The target is 50S ribosomal protein L29 from Mycobacterium sp.

Target sequence: MTAQENALIDQSHPSALERMDESALRDLQARLRQAREKNFSLLRRQGAARVEAEGARGAAQPANERRGEKVDVIDEALARVSERLDAVRDAE

Starting minibinder sequence: SLSEEEIEEIAEILAEELEEAMKRGGFEALIRLIREMRREISRRFSRRVRHRLGLRLSKDLFFNIGPEFSDEELKEVRDEFYDIVD

This is the structural model for those sequences.
Amino acid sequence: MTAQENALIDQSHPSALERMDESALRDLQARLRQAREKNFSLLRRQGAARVEAEGARGAAQPANERRGEKVDVIDEALARVSERLDAVRDAE
Amino acid sequence: SLSEEEIEEIAEILAEELEEAMKRGGFEALIRLIREMRREISRRFSRRVRHRLGLRLSKDLFFNIGPEFSDEELKEVRDEFYDIVD
């Protein structure tokens, strides 16, 4: 995880989200989505290279697992942010 | 409400169905099925479950068949899944 990604995850903790208004939550959601898309782009390129380089199939699998774990962490944060957005909007 | 394990299981089943649609009918069949799944997911599940299910489903799909998409196709698929979570 980059320092920038760690900062985004830190901002998405439940206690931090309680202090955010709708605009801040939307901004955080957009930033988390952008980070997610970057990780998907890297995963796609690694998958294509893996298929072409059959002899390295086993060697690339741990890197793909670590990429999947980063997406899992981002997705946990996105779920919390989206739920908080729902709660803020419902309360009006 | 559904557990995280149940959501993961549902997402795996749906991702396999999307993979088969892509194999048989290409991108057009895939996107058509994604849209049908969006309607069913919206009908069957709460917003909380939809957020988690949509994220897991798209991750499983992109991890398995993402290399087969063009950049434009990848963007269109991602937009469909973000509509599920919104």
């Amino acid at each position: 995880m980059t320092a920038q990604e760690n900062a985004l995850i830190d901002q998405s903790h439940p206690s931090a989200l309680e202090r955010m208004d709708e605009s801040a939550l939307r901004d955080l959601q957009a930033r988390l989505r952008q980070a997610r898309e970057k990780n998907f782009s890297l995963l796609r390129r690694q998958g294509a290279a893996r298929v072409e380089a059959e002899g390295a199939r086993g060697a690339a699998q741990p890197a793909n697992e670590r990429r999947g774990e980063k997406v899992d962490v981002i997705d946990e944060a996105l779920a919390r942010v989206s739920e908080r957005l729902d709660a803020v909007r419902d309360a009006e | 409400s559904l557990s995280e394990e149940e959501i993961e299981e549902i997402a795996e089943i749906l991702a396999e169905e999307l993979e088969e649609a892509m194999k048989r009918g290409g991108f057009e069949a895939l996107i058509r099925l994604i849209r049908e799944m969006r309607r069913e997911i919206s009908r069957r599940f709460s917003r909380r479950v939809r957020h988690r299910l949509g994220l897991r489903l798209s991750k499983d799909l992109f991890f398995n068949i993402g290399p087969e998409f063009s950049d434009e196709e990848l963007k269109e698929v991602r937009d469909e899944f973000y509509d599920i979570v919104d």

All structures and effects on binding described here come from computation, not from measurement.

The first trial makes two replacements in the binder's third helix, p.Arg48His and p.Phe63Thr. Predicted affinity is lower than for the starting design, which remains the current lead. His48 still lies against target Glu83 and adds a hydrogen bond to it, but Thr63 loses the contacts that phenylalanine makes with target Leu43 and Asn64. That lost packing is the likelier cause, although the two changes are not tested separately.

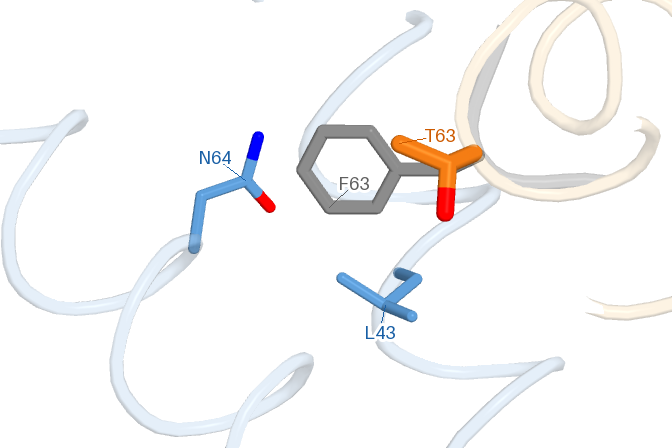
The p.Phe63Thr replacement beside target Leu43 and Asn64, with the old side chain in gray, the new one in orange and target residues in blue. Each close-up shows one of several predicted models, with close polar atoms joined by dashes; some don't hold up in repeat predictions, and the text doesn't count them.

Combining p.Phe63Asp with p.Tyr82Trp is predicted to weaken binding greatly. In the current lead, Tyr82 of the fourth helix rests on target Arg33, Arg36 and Glu37. The variant cannot be placed reliably on the target, so its contacts are unknown. A carboxylate may be unwelcome beside the nonpolar target Leu43, and the larger tryptophan ring may also fit poorly.

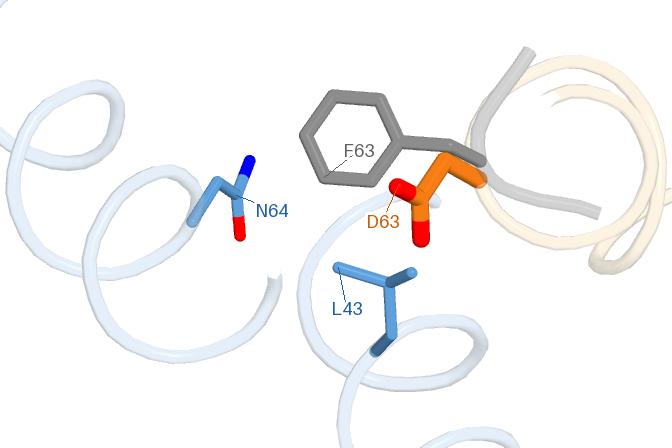
The p.Phe63Asp replacement near target Leu43 and Asn64, with the variant superimposed on the earlier design's pose.

The pair p.Leu55Gln and p.Phe69Ala is predicted to be severely damaging. Leu55, in the binder's third helix, nestles among target Arg36, Asp75, Leu78 and Ala79, and its backbone forms a hydrogen bond with that arginine. The binder's loop residue Phe69 only grazes target Arg44. No dependable bound structure emerges, but putting a polar amide in place of a well-packed leucine seems the more disruptive change.

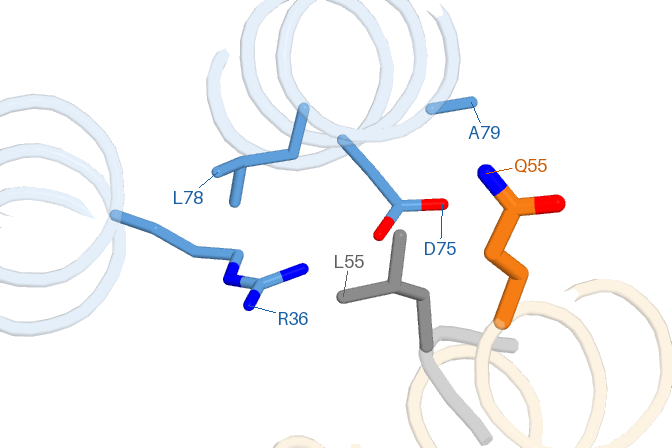
The p.Leu55Gln replacement among target Arg36, Asp75, Leu78 and Ala79.

Made alone, p.Phe62Leu is predicted to strengthen binding, and this variant becomes the current lead. Both the old and new side chains reach from the third helix to target Phe40. Elsewhere, binder Arg78 gains a salt bridge to target Glu37, though that bridge also appears in the unfavorable first trial. Leucine may simply fit the target's ring better: an aromatic surface does not always call for an aromatic partner.

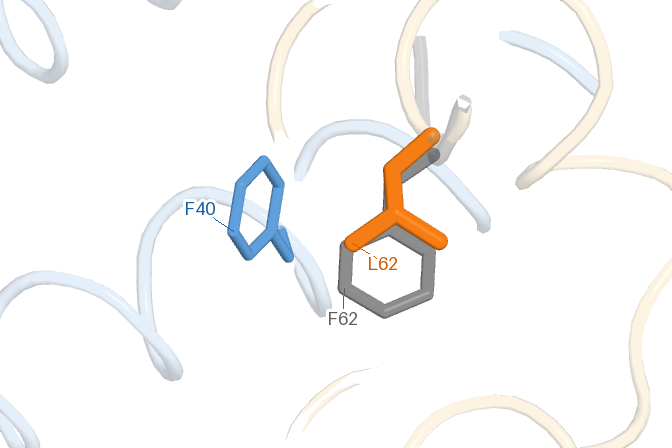
The p.Phe62Leu replacement next to target Phe40.

A variant carrying p.Arg52Tyr and p.Leu74Tyr is expected to be a much weaker binder. In the third helix, Arg52 touches target Ala79 and forms a salt bridge with target Glu83, whereas Tyr52 finds no lasting partner. In the fourth, Tyr74 leans on target Arg44, which leucine only brushes. The binder shifts, and its Arg47 and Arg48 lose contacts with target Asp86, Asp90 and Glu83. Either the lost charge or the added bulk could drive this movement.

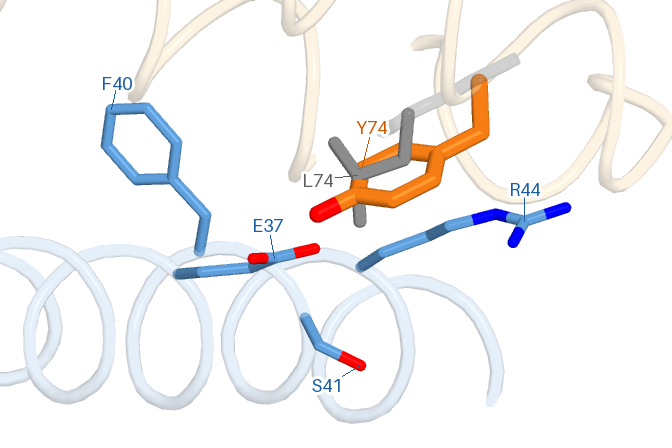
The p.Leu74Tyr replacement with target Glu37, Phe40, Ser41 and Arg44.

The single replacement p.His51Thr is predicted to be harmful. From the binder's third helix, His51 lies against target Ser82 and Glu83 and forms a hydrogen bond with target Asp86. Threonine makes only glancing contact with target Ala79 and Ser82, and binder Leu55 loses its packing against target Arg36. In this setting, the shorter side chain apparently fails to make up for the contacts of histidine.

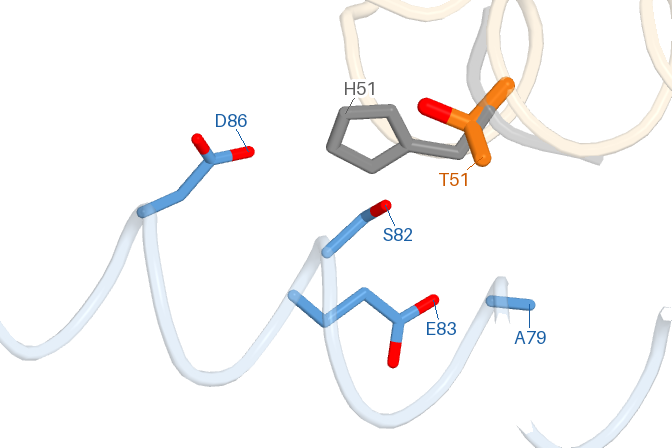
The p.His51Thr replacement facing target Ala79, Ser82, Glu83 and Asp86.

With p.Leu55Trp and p.Tyr82Gln together, predicted affinity is far lower. In the current lead, Leu55 fits against target Arg36, Asp75 and Leu78, while Tyr82 covers target Arg33 and Glu37. The variant's position is too uncertain for new contacts to be assigned. Tryptophan may be too large for the leucine site, and glutamine lacks the broad face that tyrosine offers to long charged side chains.

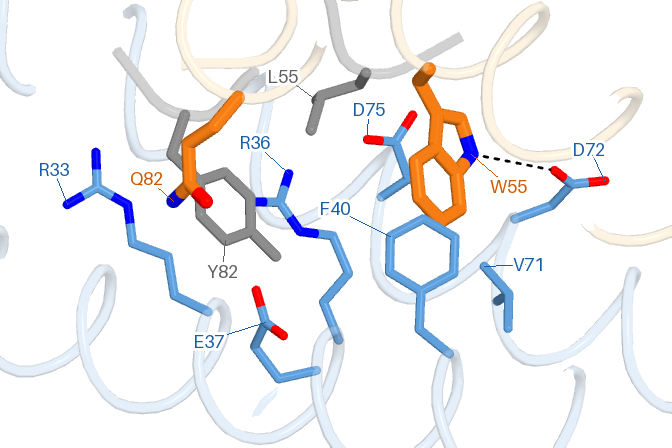
The p.Leu55Trp and p.Tyr82Gln replacements with target Arg33, Arg36, Glu37, Phe40, Val71, Asp72 and Asp75.

The next trial joins p.Leu55Val to p.Leu62Glu and is predicted to weaken binding sharply. Again no trustworthy arrangement of the complex is found. Valine is nonpolar but short, so it may not reach target Asp75 and Leu78, while glutamate would bring a charge to the ring of target Phe40. Either could account for the loss.

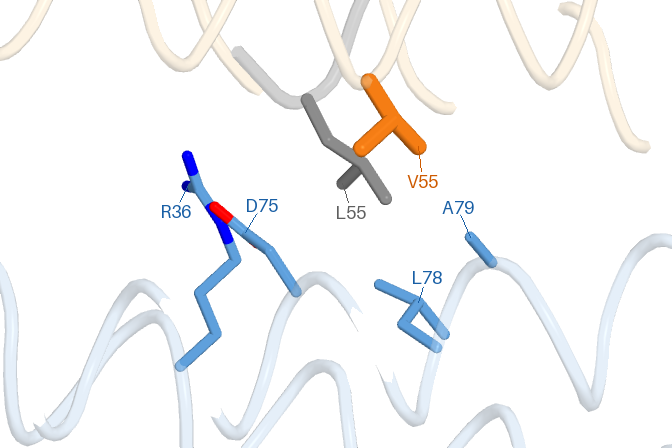
The p.Leu55Val replacement beside target Arg36, Asp75, Leu78 and Ala79.

Introducing p.Phe63Met and p.Arg78Leu is predicted to be advantageous, and both pass into the current lead. Before this trial, binder Phe63 contacts target Phe40, Leu43, Arg67, Gly68 and Val71; methionine settles against target Leu43, Asn64 and Gly68. In the binder's fourth helix, Leu78 gives up arginine's salt bridge to target Glu37 but still packs against that residue and target Phe40.

Nearby, binder Lys59 gains contact with target Phe40 and binder Leu74 with target Ser41, while binder Arg48 and Tyr82 lose some packing. A flexible methionine and a nonpolar leucine may let the helices fit more comfortably around the target's ring, but neither can be credited alone.

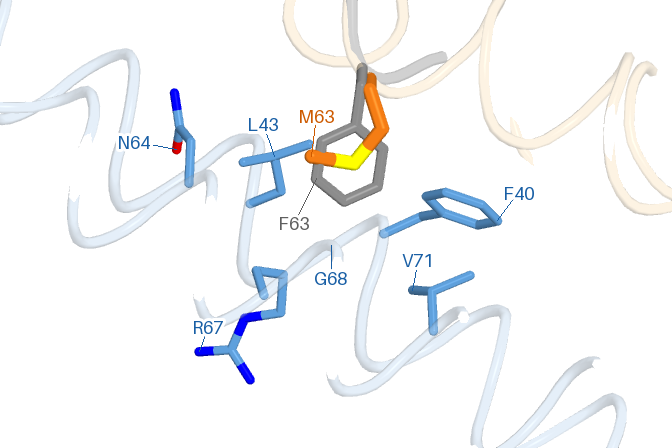
The p.Phe63Met replacement among target Phe40, Leu43, Asn64, Arg67, Gly68 and Val71.

When p.His51Thr is paired with p.Gly54Val, predicted affinity is higher, and the variant takes over as the current lead. Thr51 lacks histidine's contacts with target Glu83 and Asp86, but this time it both touches target Ser82 and forms a hydrogen bond with it. Binder position 54 has no consistent target contact before or after. Binder Pro67 gains packing against target Arg45, while binder Arg47 and Arg52 lose salt bridges to target Asp90 and Glu76, respectively.

These contacts do not readily explain the gain. Replacing a flexible glycine may steady the third helix, but the current lead has also changed since threonine was tried alone, so the contribution of valine is not isolated.

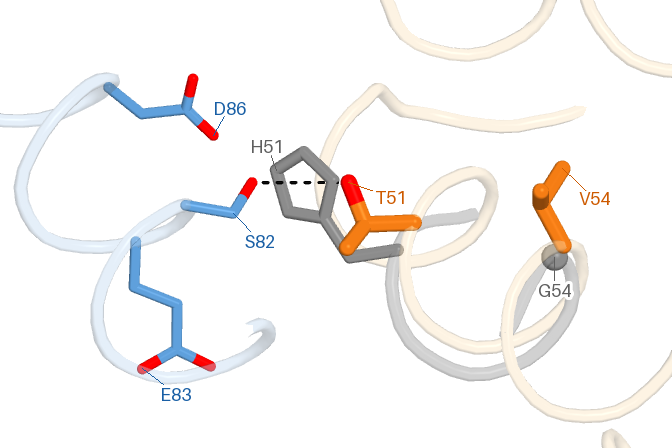
The p.His51Thr and p.Gly54Val replacements with target Ser82, Glu83 and Asp86.

The replacements p.Arg52His and p.Val85Ile are predicted to be tolerated, with essentially no change, and are not carried forward. His52 gives up the salt bridge to target Glu83 and only skims that residue and target Ala79. At binder position 85, in the fourth helix, either side chain scarcely reaches target Arg33. The salt bridge from position 52 therefore appears dispensable in this design.

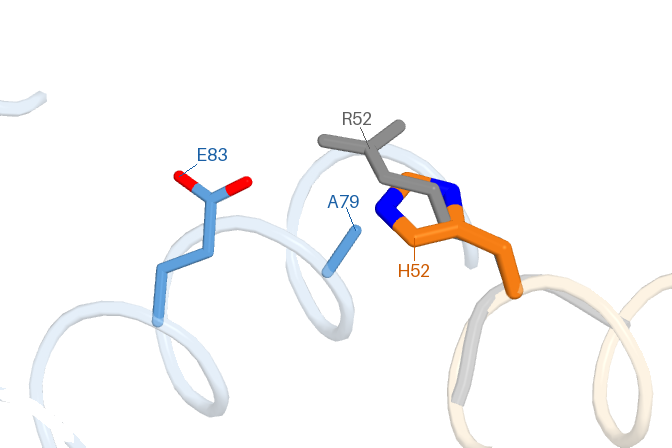
The p.Arg52His replacement near target Ala79 and Glu83.

Making p.Leu55Lys together with p.Lys59Arg is predicted to be very harmful. In the current lead, Leu55 rests on target Asp75 and Leu78. One turn along the helix, Lys59 runs past target Phe40, Gly68 and Val71 and pairs with target Asp72. The variant has no reliable bound position. Arginine preserves the charge at 59, so suspicion falls more on the new charge at 55, although the bulkier guanidinium group could also interfere.

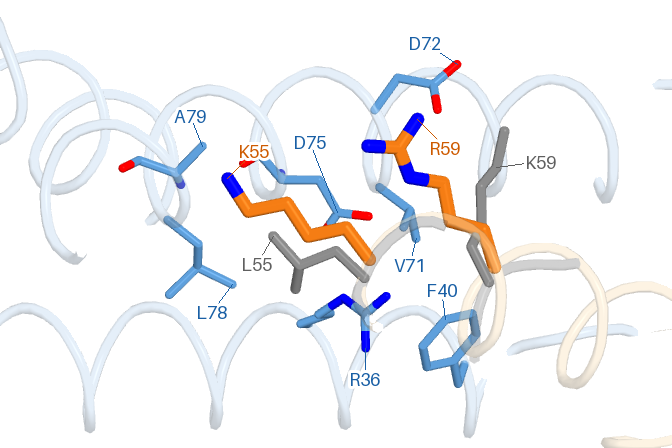
The p.Leu55Lys and p.Lys59Arg replacements, overlaid on the earlier design's pose, with target Arg36, Phe40, Val71, Asp72, Asp75, Leu78 and Ala79.

The design with p.Leu55Met and p.Met63Gln is expected to be a far weaker binder. Met55 keeps the backbone hydrogen bond to target Arg36 and the contact with target Asp75, but no longer packs against target Leu78. Gln63 hardly engages target Leu43 and Gly68, although it is close to methionine in size. Both sites thus lose nonpolar packing, which new hydrogen bonds from binder Phe69 and Asp71 seem unable to offset.

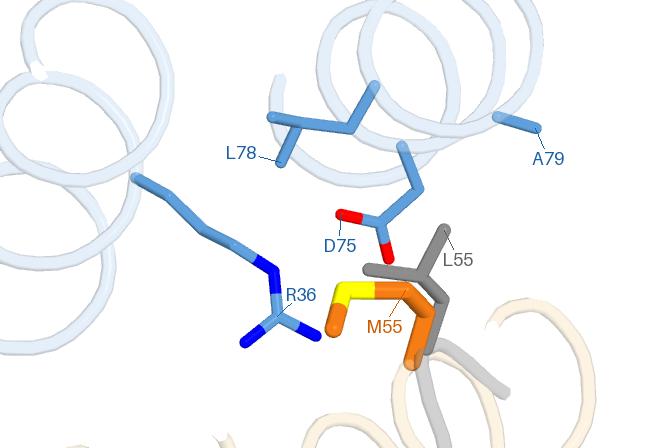
The p.Leu55Met replacement with target Arg36, Asp75, Leu78 and Ala79.

On its own, p.Met63Ser is predicted to be highly damaging. The small polar serine loses methionine's hold on target Leu43 and Gly68, and binder Pro67 loses its packing against target Leu43 and Arg45. Binder Phe69 and Asp71 gain polar contacts, including a salt bridge from the aspartate to target Arg44, without rescuing the design. This trial isolates position 63 and suggests that it needs a sizeable nonpolar side chain.

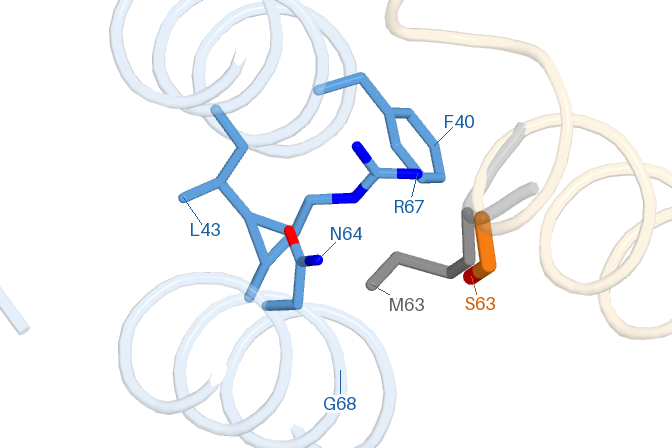
The p.Met63Ser replacement beside target Phe40, Leu43, Asn64, Arg67 and Gly68.

For p.Leu62Val, predicted affinity is much lower. Valine still touches target Phe40, but binder Met63 loses target Gly68, and binder Pro67 loses target Leu43 and Arg45, even as some contacts form elsewhere. Valine is shorter than leucine, branches closer to the backbone and is less suited to a helix, so it may alter how this whole stretch sits.

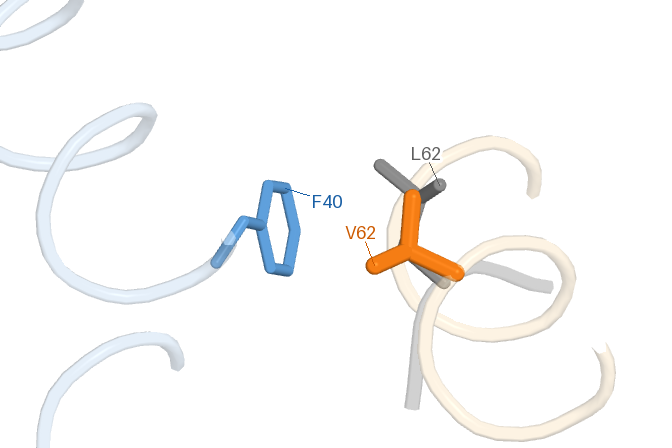
The p.Leu62Val replacement alongside target Phe40.

A trial of p.Leu62Asp with p.Ser70Gln is predicted to weaken binding markedly. Binder position 70, in a loop, has no persistent target contact in either form. Asp62 remains against target Phe40, but the binder moves: its Lys59 leaves that ring, and its Met63 leaves target Leu43 and Gly68. A short, charged side chain on a nonpolar surface is the more plausible cause.

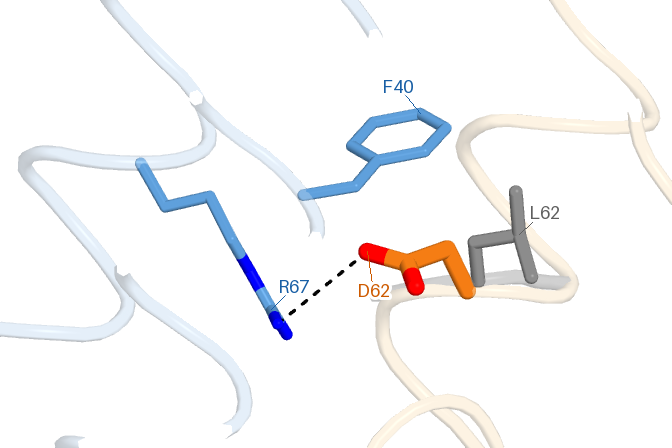
The p.Leu62Asp replacement near target Phe40 and Arg67.

The best design overall carries p.His51Thr, p.Gly54Val, p.Phe62Leu, p.Phe63Met and p.Arg78Leu. Its predicted affinity is far higher than that of the starting design, and its interface is modelled with confidence.

Final sequence: SLSEEEIEEIAEILAEELEEAMKRGGFEALIRLIREMRREISRRFSRRVRTRLVLRLSKDLLMNIGPEFSDEELKEVLDEFYDIVD

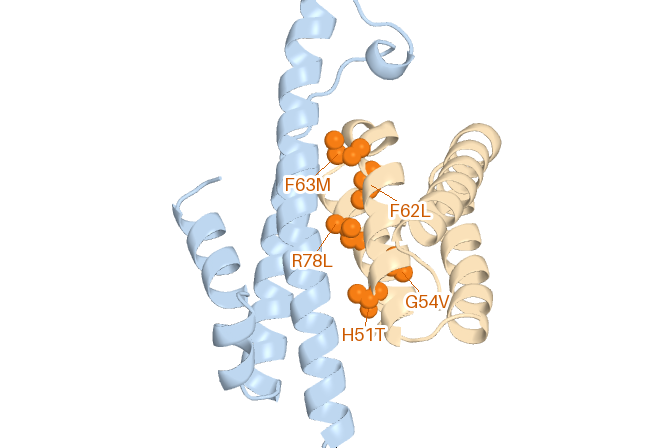
The whole final complex, with the target in pale blue, the binder in pale orange and the side chains that differ from the start as orange spheres.

The predictions favor a binder with a nonpolar center of well-matched shape. Binder Leu55 meets target Asp75 and Leu78, binder Leu62 and Leu78 both rest on target Phe40, and binder Met63 covers target Leu43 and Gly68, with binder Pro67 extending the contact along the target's loop from Leu43 to Arg45. The evidence is most direct for leucine at 62 and a large nonpolar residue at 63. Every variant that replaces Leu55 fares much worse, though each also carries a second change.

Around this center, the favored design matches the target's charges and polar groups. Binder Arg47, Arg48, Arg52 and Lys59 face the acidic target residues Asp86, Glu83 and Asp72. Binder Ser58 and Tyr82 form hydrogen bonds with target Arg36, binder Thr51 forms one with target Ser82, and binder Asp86 pairs with target Arg33. Some of these positions are untested, position 52 accepts histidine, and the value of threonine at 51 depends on the surrounding sequence. The predictions argue against polar or charged side chains at binder positions 55, 62 and 63, against shortening the leucines at 55 and 62 or giving them bulky rings, and against trading central packing for extra polar contacts at the edge.